# Side-chain substitutions in a minibinder against a bacterial universal stress protein

A phenylalanine, the second of an adjacent pair in a hydrophobic loop, is the landmark of this site on a bacterial universal stress protein. Around the loop lie helices and a short strand bearing polar and charged groups.

Target sequence: MFNPKKILVPTDFSEGEDRRSVYALRQAIEIASQFNAELIILHVISENVSHMPLFFLDDEKLAGLQDKLKEHSEHELQKLKEKYVSDDIKVSYKIRQGSAYHEILEEEKESKVDLIVISSRGHSHLTEFFYGSTTEKVVRRATCSVLVVRNINERDGN

Starting minibinder, 75 residues: SLNYDLVGYRQAKADDGKTIIALVARDDDGRYLLVAGKVDDDEPDVEWSPDTRLEEVAEDQVEDAIAAAIEAFRN

The predicted pose of the binder on its target:
Amino acid sequence: MFNPKKILVPTDFSEGEDRRSVYALRQAIEIASQFNAELIILHVISENVSHMPLFFLDDEKLAGLQDKLKEHSEHELQKLKEKYVSDDIKVSYKIRQGSAYHEILEEEKESKVDLIVISSRGHSHLTEFFYGSTTEKVVRRATCSVLVVRNINERDGN
Amino acid sequence: SLNYDLVGYRQAKADDGKTIIALVARDDDGRYLLVAGKVDDDEPDVEWSPDTRLEEVAEDQVEDAIAAAIEAFRN
Repeated sequence: MFNPKKILVPTDFSEGEDRRSVYALRQAIEIASQFNAELIILHVISENVSHMPLFFLDDEKLAGLQDKLKEHSEHELQKLKEKYVSDDIKVSYKIRQGSAYHEILEEEKESKVDLIVISSRGHSHLTEFFYGSTTEKVVRRATCSVLVVRNINERDGN
Repeated sequence: SLNYDLVGYRQAKADDGKTIIALVARDDDGRYLLVAGKVDDDEPDVEWSPDTRLEEVAEDQVEDAIAAAIEAFRN
């Protein structure tokens, strides 16, 4: 029986006119509401941000950059929660840093998640459906069910 | 002594599955510096794209510059 109790949704902050980046989040919110599940919104800061060619910053400033990125990401997740998540859903947010697929799988284990909701990021004009390497690796390695959210029009009924 | 504040940051996935990172820092002279690039986070020997950008932007253009950088790397 499909009855998720704890849902993990990896999320980034790319919003715009397109809004494709939040479709997995909106789907996870609907499922959490329908099944009275907890929702964990996860953002994974790329480990490679500290290896950007920021040669104008010394090592101490680069170390402080990670703390500032974490603080900024917490603020952005709070804004997403306020914008999209109704008050009757039990929700938490987590910031991790590292390889996206690895950190998603670690959070699955640590929080004992039973559903991962993740987006397909493929651009269809060259290939009909392209799973990004993160999505592919999560689907192959997760021990819980994974819902891959595809297509911007899946939810345009109303 | 160099100092800076993080003013803006965005991370997104490009169409090819690589990660786009764009950030803006404000230095002690009040300049706003955009740094943006694309990287494959899932590869063990990561190298940043040679198209990595570093440019000064106006304060009132920070959010637009980040958005433009994300879109420039999206393909």

Every structure here is computed, and every binding outcome is inferred from those models without measurement.

## 1. N3D + Q11T

Binder Asn3 grazes target Lys61, while binder Gln11, in the first strand, rests on target His43 and hydrogen-bonds to the backbone of Val44 and Ser46. The pair of substitutions is predicted to be neutral, and the starting design stays. Asp3 forms a salt bridge with Lys61, but the shorter Thr11 loses the backbone bonds, so gain and loss may cancel.

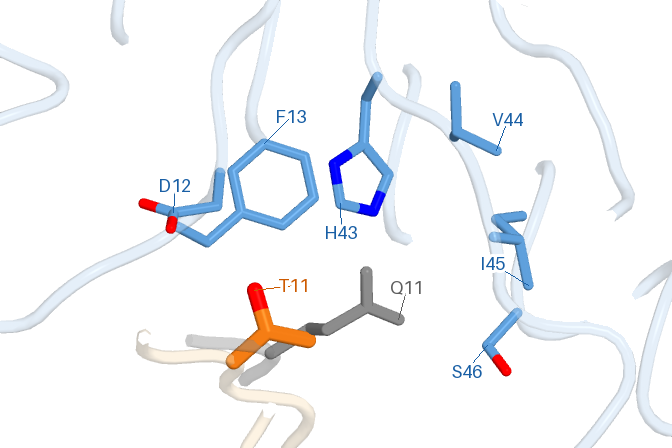
Q11T near target His43, Val44 and Ser46, with the old side chain gray, the new one orange and target residues blue. Only one of the repeated predictions is pictured each time, with dashes for its possible hydrogen bonds; the text counts only contacts that most of the models share.

## 2. L23V

Leu23, in the binder's second strand, lightly touches target Val49 and Met52. The variant comes out level in the prediction and is set aside. Valine settles against Met52, suggesting that either aliphatic side chain serves here.

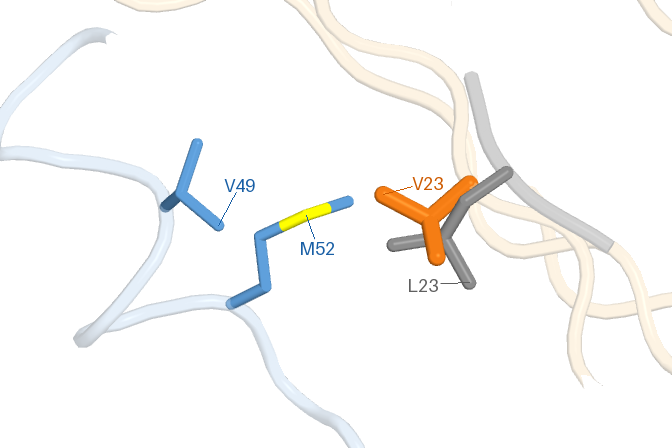
L23V beside target Val49 and Met52.

## 3. Y9E

Tyr9, in the binder's first strand, hydrogen-bonds to target His43 and lies against the helical residues Leu69 and His72. Glutamate is inferior by the score and is dropped. The complex cannot be modelled reliably, but a charged side chain is plausibly a poor replacement for a ring covering leucine.

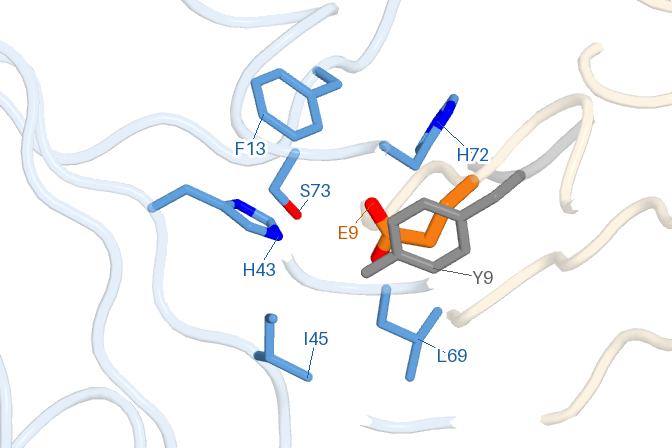
Y9E among target His43, Leu69 and His72.

## 4. S1T

The binder's terminal Ser1 only brushes target Lys61. Threonine is predicted to be neutral and is not kept. It makes no lasting target contact, as might be expected at a chain end.

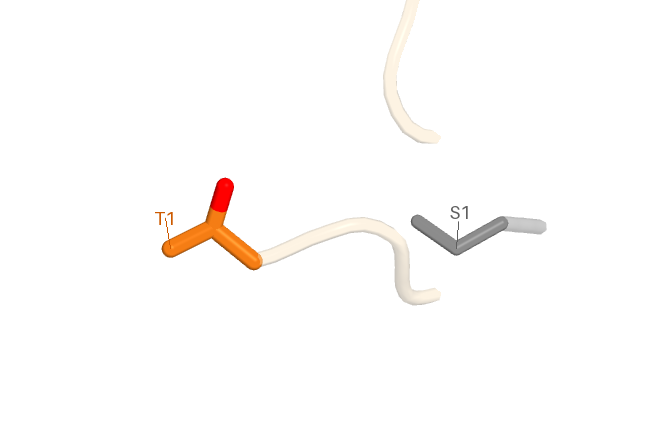
S1T, with the old binder laid onto the new pose and no target residue near enough to draw.

## 5. K13E

Lys13, in the binder's first strand, hydrogen-bonds to target Thr134. This variant comes out ahead in the prediction and becomes the best design so far. Glu13 still bonds to Thr134, lies against target Gly132 and Ser133, and adds bonds to the backbone of Ser133 and Thr134, while its own backbone bonds to target Arg121. A carboxylate probably suits both the free backbone NH groups at the start of this helix and the nearby positive charge.

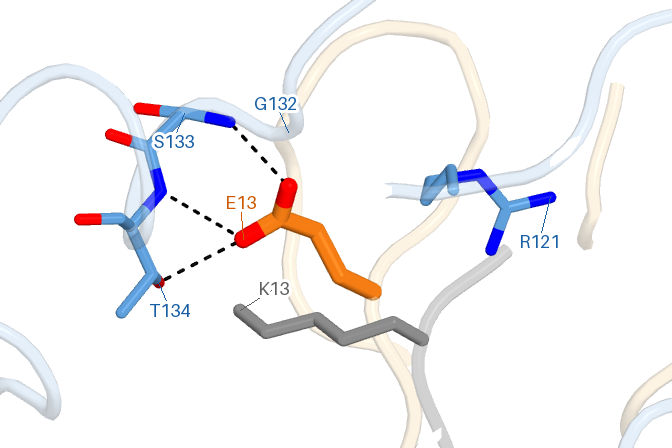
K13E with target Arg121, Gly132, Ser133 and Thr134.

## 6. I21K + L33S

Binder Ile21, in the second strand, contacts target Val49 and Met52, and binder Leu33, in the third, contacts target Phe56. The combination is predicted to be strongly deleterious and is discarded. No dependable model of the complex emerges. Polar side chains probably match this hydrophobic patch badly, although the two effects cannot be separated.

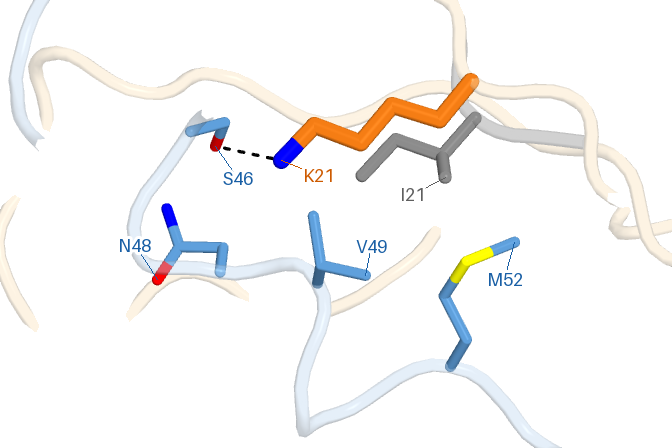
I21K near target Ser46, Asn48, Val49 and Met52.

## 7. A12Q + I21Q

Binder Ala12 just reaches target Asp12, while binder Ile21 sits against target Val49 and Met52. The variant comes out behind in the prediction, so neither change is retained. Gln12 grazes target Asp18 and Arg20, Gln21 meets target Ser46, Val49 and Met52, and binder Tyr9 loses its hold on target His43. Burying an amide among hydrophobic groups may be costly, though Gln12 could contribute.

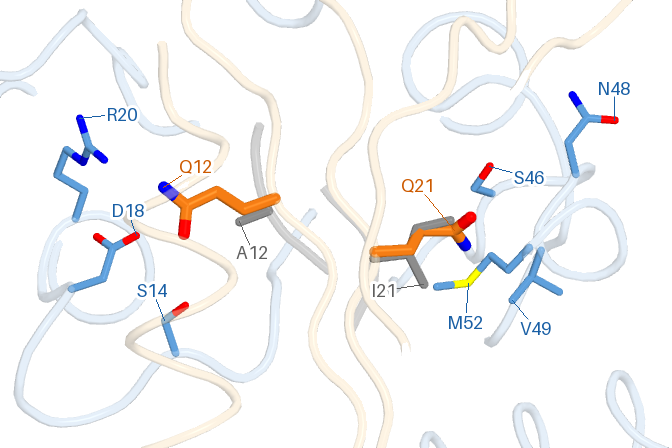
I21Q and A12Q with target Asp18, Arg20, Val49 and Met52.

## 8. L6A + V35A

Binder Leu6 lies along the target helix at Lys68, Leu69 and His72, and binder Val35 meets the target loop at Met52, Leu54 and Phe56. By the score, the double alanine variant is inferior, and it is dropped. Both alanines scarcely reach these partners. Lost packing is a likely cause, but the cost need not be shared equally.

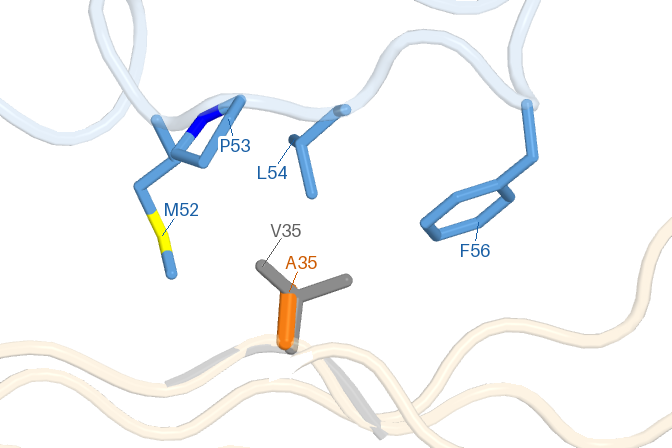
V35A facing target Met52, Pro53, Leu54 and Phe56.

## 9. V46A + L54N

Val46, in a binder loop, touches target Asn48, and Leu54, in the binder's fourth strand, touches target Phe56. Together the substitutions are predicted to be beneficial, and both join K13E. Ala46 makes only light contact, while Asn54 rests on target Phe55 and hydrogen-bonds to the backbone of Pro53 and Phe55. Binder Trp48 also gains a bond to the backbone of target Asn48. Either substitution might allow a closer fit.

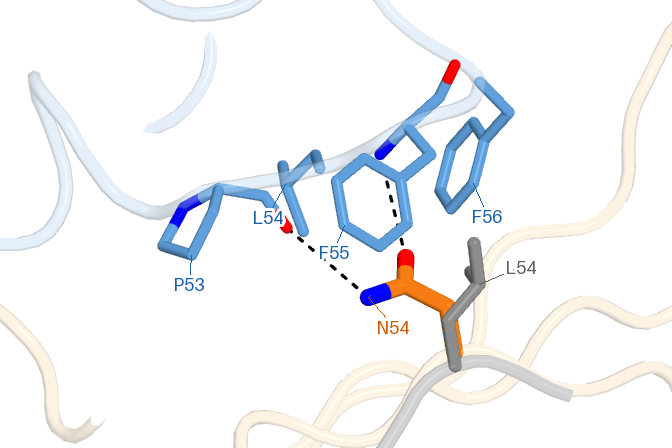
L54N beside target Pro53, Leu54, Phe55 and Phe56.

## 10. D41L

From a binder loop, Asp41 hydrogen-bonds to target Ser46 and Asn48. Leucine comes out far behind in the prediction, and aspartate stays. The new side chain touches the same residues but cannot hydrogen-bond, probably leaving their polar groups covered and unsatisfied.

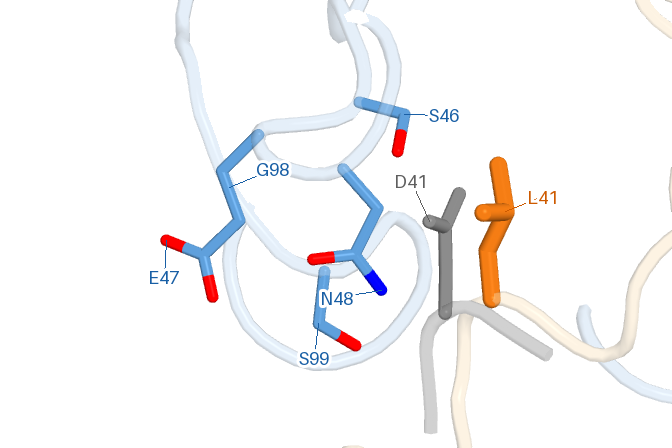
D41L near target Ser46, Asn48 and Ser99.

## 11. N54F

Binder Asn54 contacts target Phe55 and bonds to the backbone of Pro53 and Phe55. The variant is about equal by the score and is not adopted. Phenylalanine lies against both residues, so added packing may replace the hydrogen bonds, or those bonds may matter little.

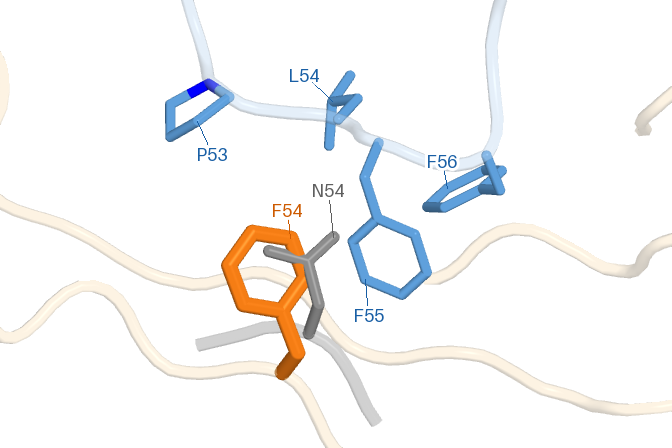
N54F alongside target Pro53 and Phe55.

## 12. E13R + T52K

Binder Glu13 bonds to target Ser133 and Thr134 near Arg121, and binder Thr52 touches target Pro53. This pair is far inferior by the score and is rejected. Arg13 keeps a bond to Thr134 but loses those to the helix backbone and brings positive charge close to Arg121. Lys52 still touches Pro53, while binder Asn54 loses its backbone bonds. Repulsion at position 13 would agree with K13E, though Lys52 may share the blame.

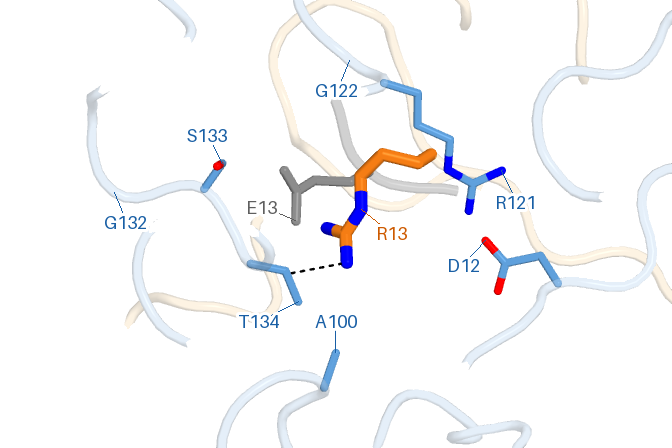
E13R among target Arg121, Gly132, Ser133 and Thr134.

## 13. Y4V + A36I

Binder Tyr4 contacts target Leu57, Leu65 and Lys68 and bonds to the backbone of Lys61, while binder Ala36 skims target Met52. The predicted effect is neutral, leaving the best design so far unchanged. Val4 touches Lys61 and preserves the main-chain bond to Lys68, and Ile36 remains peripheral. The tyrosine ring thus appears dispensable.

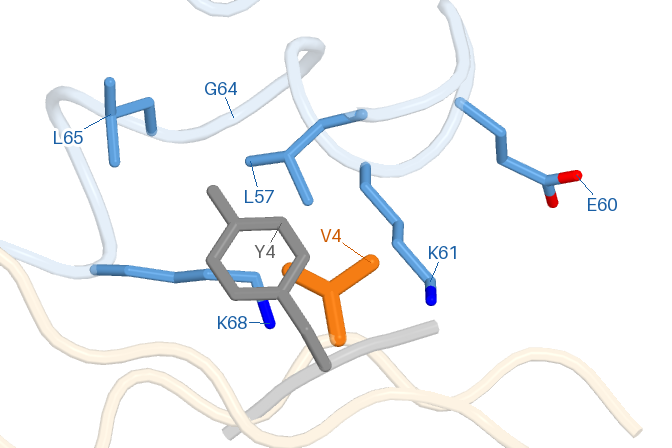
Y4V near target Leu57, Lys61, Leu65 and Lys68.

## 14. L2W

Binder Leu2 bonds through its backbone to target Lys61. Tryptophan comes out level in the prediction and is not carried forward. It spreads over target Phe56, Leu57 and Lys61, but extra contact so near the chain end apparently adds little.

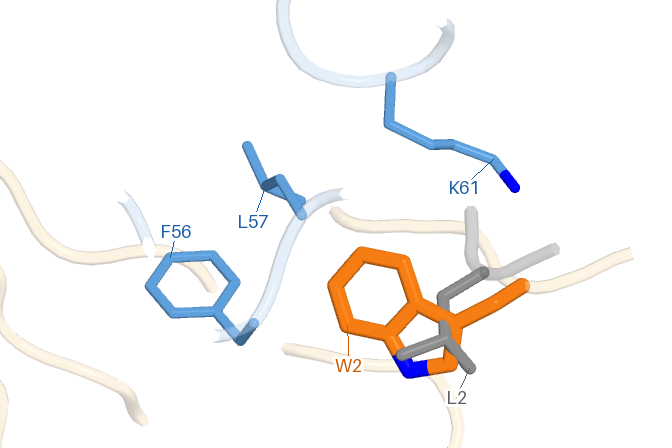
L2W with target Phe56, Leu57 and Lys61.

## 15. V39H

Val39, in the binder's third strand, rests against target Asn48. Histidine is predicted to be deleterious, so valine remains. His39 also touches Asn48, while binder Tyr9 loses packing against target His43. The larger ring may disturb the fit, but the contacts give no clear explanation.

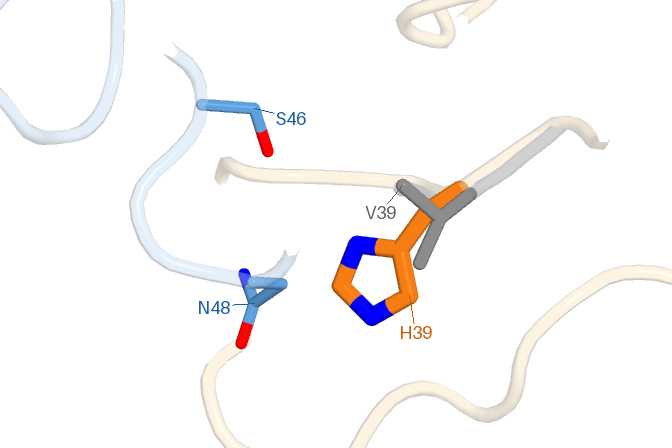
V39H beside target Ser46 and Asn48.

## 16. V7A

Val7, in the binder's first strand, has only glancing contact with target His72. Alanine is comparable by the score and is not kept. It has no steady target partner, suggesting that this position contributes little.

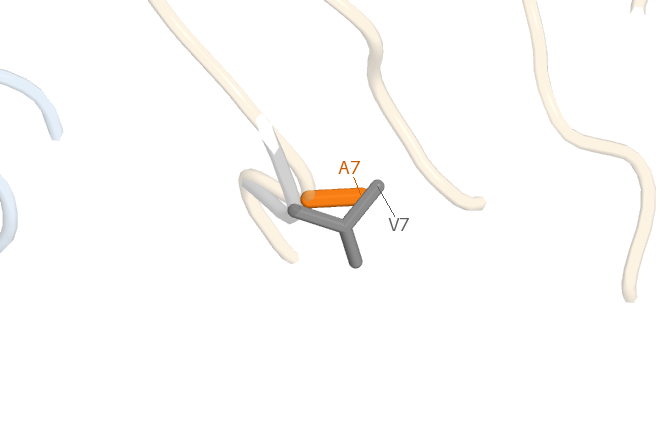
V7A, with no target residue close enough to draw.

## 17. S1G + G8A

In the best design so far, binder Ser1 hydrogen-bonds to target Lys61, and binder Gly8 grazes target His72. The substitutions are predicted to be neutral and are set aside. Both new residues touch those partners only faintly, so the terminal hydrogen bonds seem expendable.

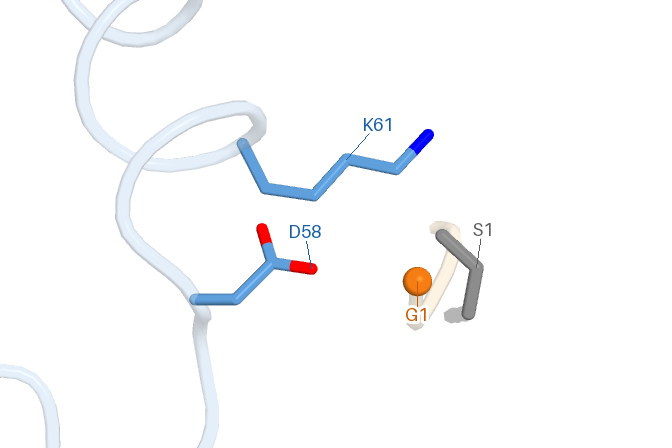
S1G near target Asp58 and Lys61.

## 18. L2N + V35G

The backbone of binder Leu2 bonds to target Lys61, and binder Val35 contacts target Met52, Leu54 and Phe56. The variant is superior by the score and becomes the best design so far. Asn2 and Gly35 hardly touch the target, but binder Leu23 and Asn54 now meet target Leu54. Removing valine may let the loop settle differently, although neither substitution is isolated. This tolerance of glycine points toward L6A as the likelier liability in variant 8.

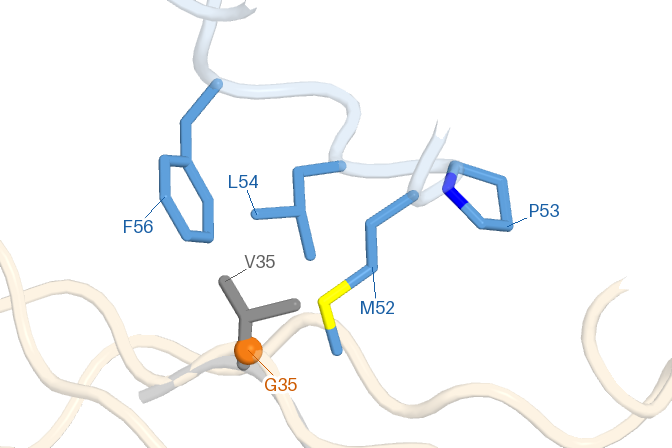
V35G facing target Met52, Pro53, Leu54 and Phe56.

## The resulting design

Variant 18 is the best overall. It carries L2N + K13E + V35G + V46A + L54N and comes out far ahead of the start in the prediction, with a confidently modelled interface.

Final sequence: SNNYDLVGYRQAEADDGKTIIALVARDDDGRYLLGAGKVDDDEPDAEWSPDTRNEEVAEDQVEDAIAAAIEAFRN

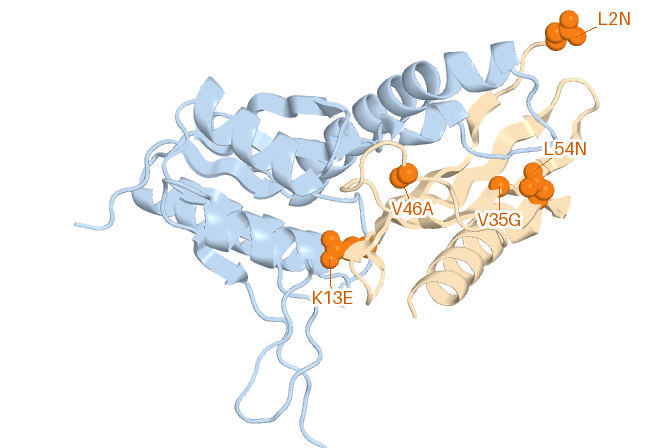
The whole final complex, with the target pale blue, the binder pale orange and side chains that differ from the start as orange spheres.

## What this target wants from a binder

The predictions favor acidic hydrogen-bond acceptors at two binder positions: Glu13, which caps the target helix at Ser133 and Thr134 and ultimately forms a salt bridge with Arg121, and Asp41, which engages target Ser46 and Asn48.

They also favor binder Tyr9 between target His43, Leu69 and His72, and compact Val39 against target Asn48. Paired substitutions support hydrophobic residues at binder positions 6, 21 and 33, facing target Leu69, Met52 and Phe56 respectively. Binder Trp48 covers target His51 through Pro53 but is never varied. Small residues are accommodated at binder positions 35 and 46, and position 54 accepts asparagine or phenylalanine.

The models argue against positive charge near target Arg121, a hydrophobic replacement for binder Asp41, and polar replacements for binder Ile21 and Leu33. Extra contacts from the binder's first few residues bring no evident predicted gain.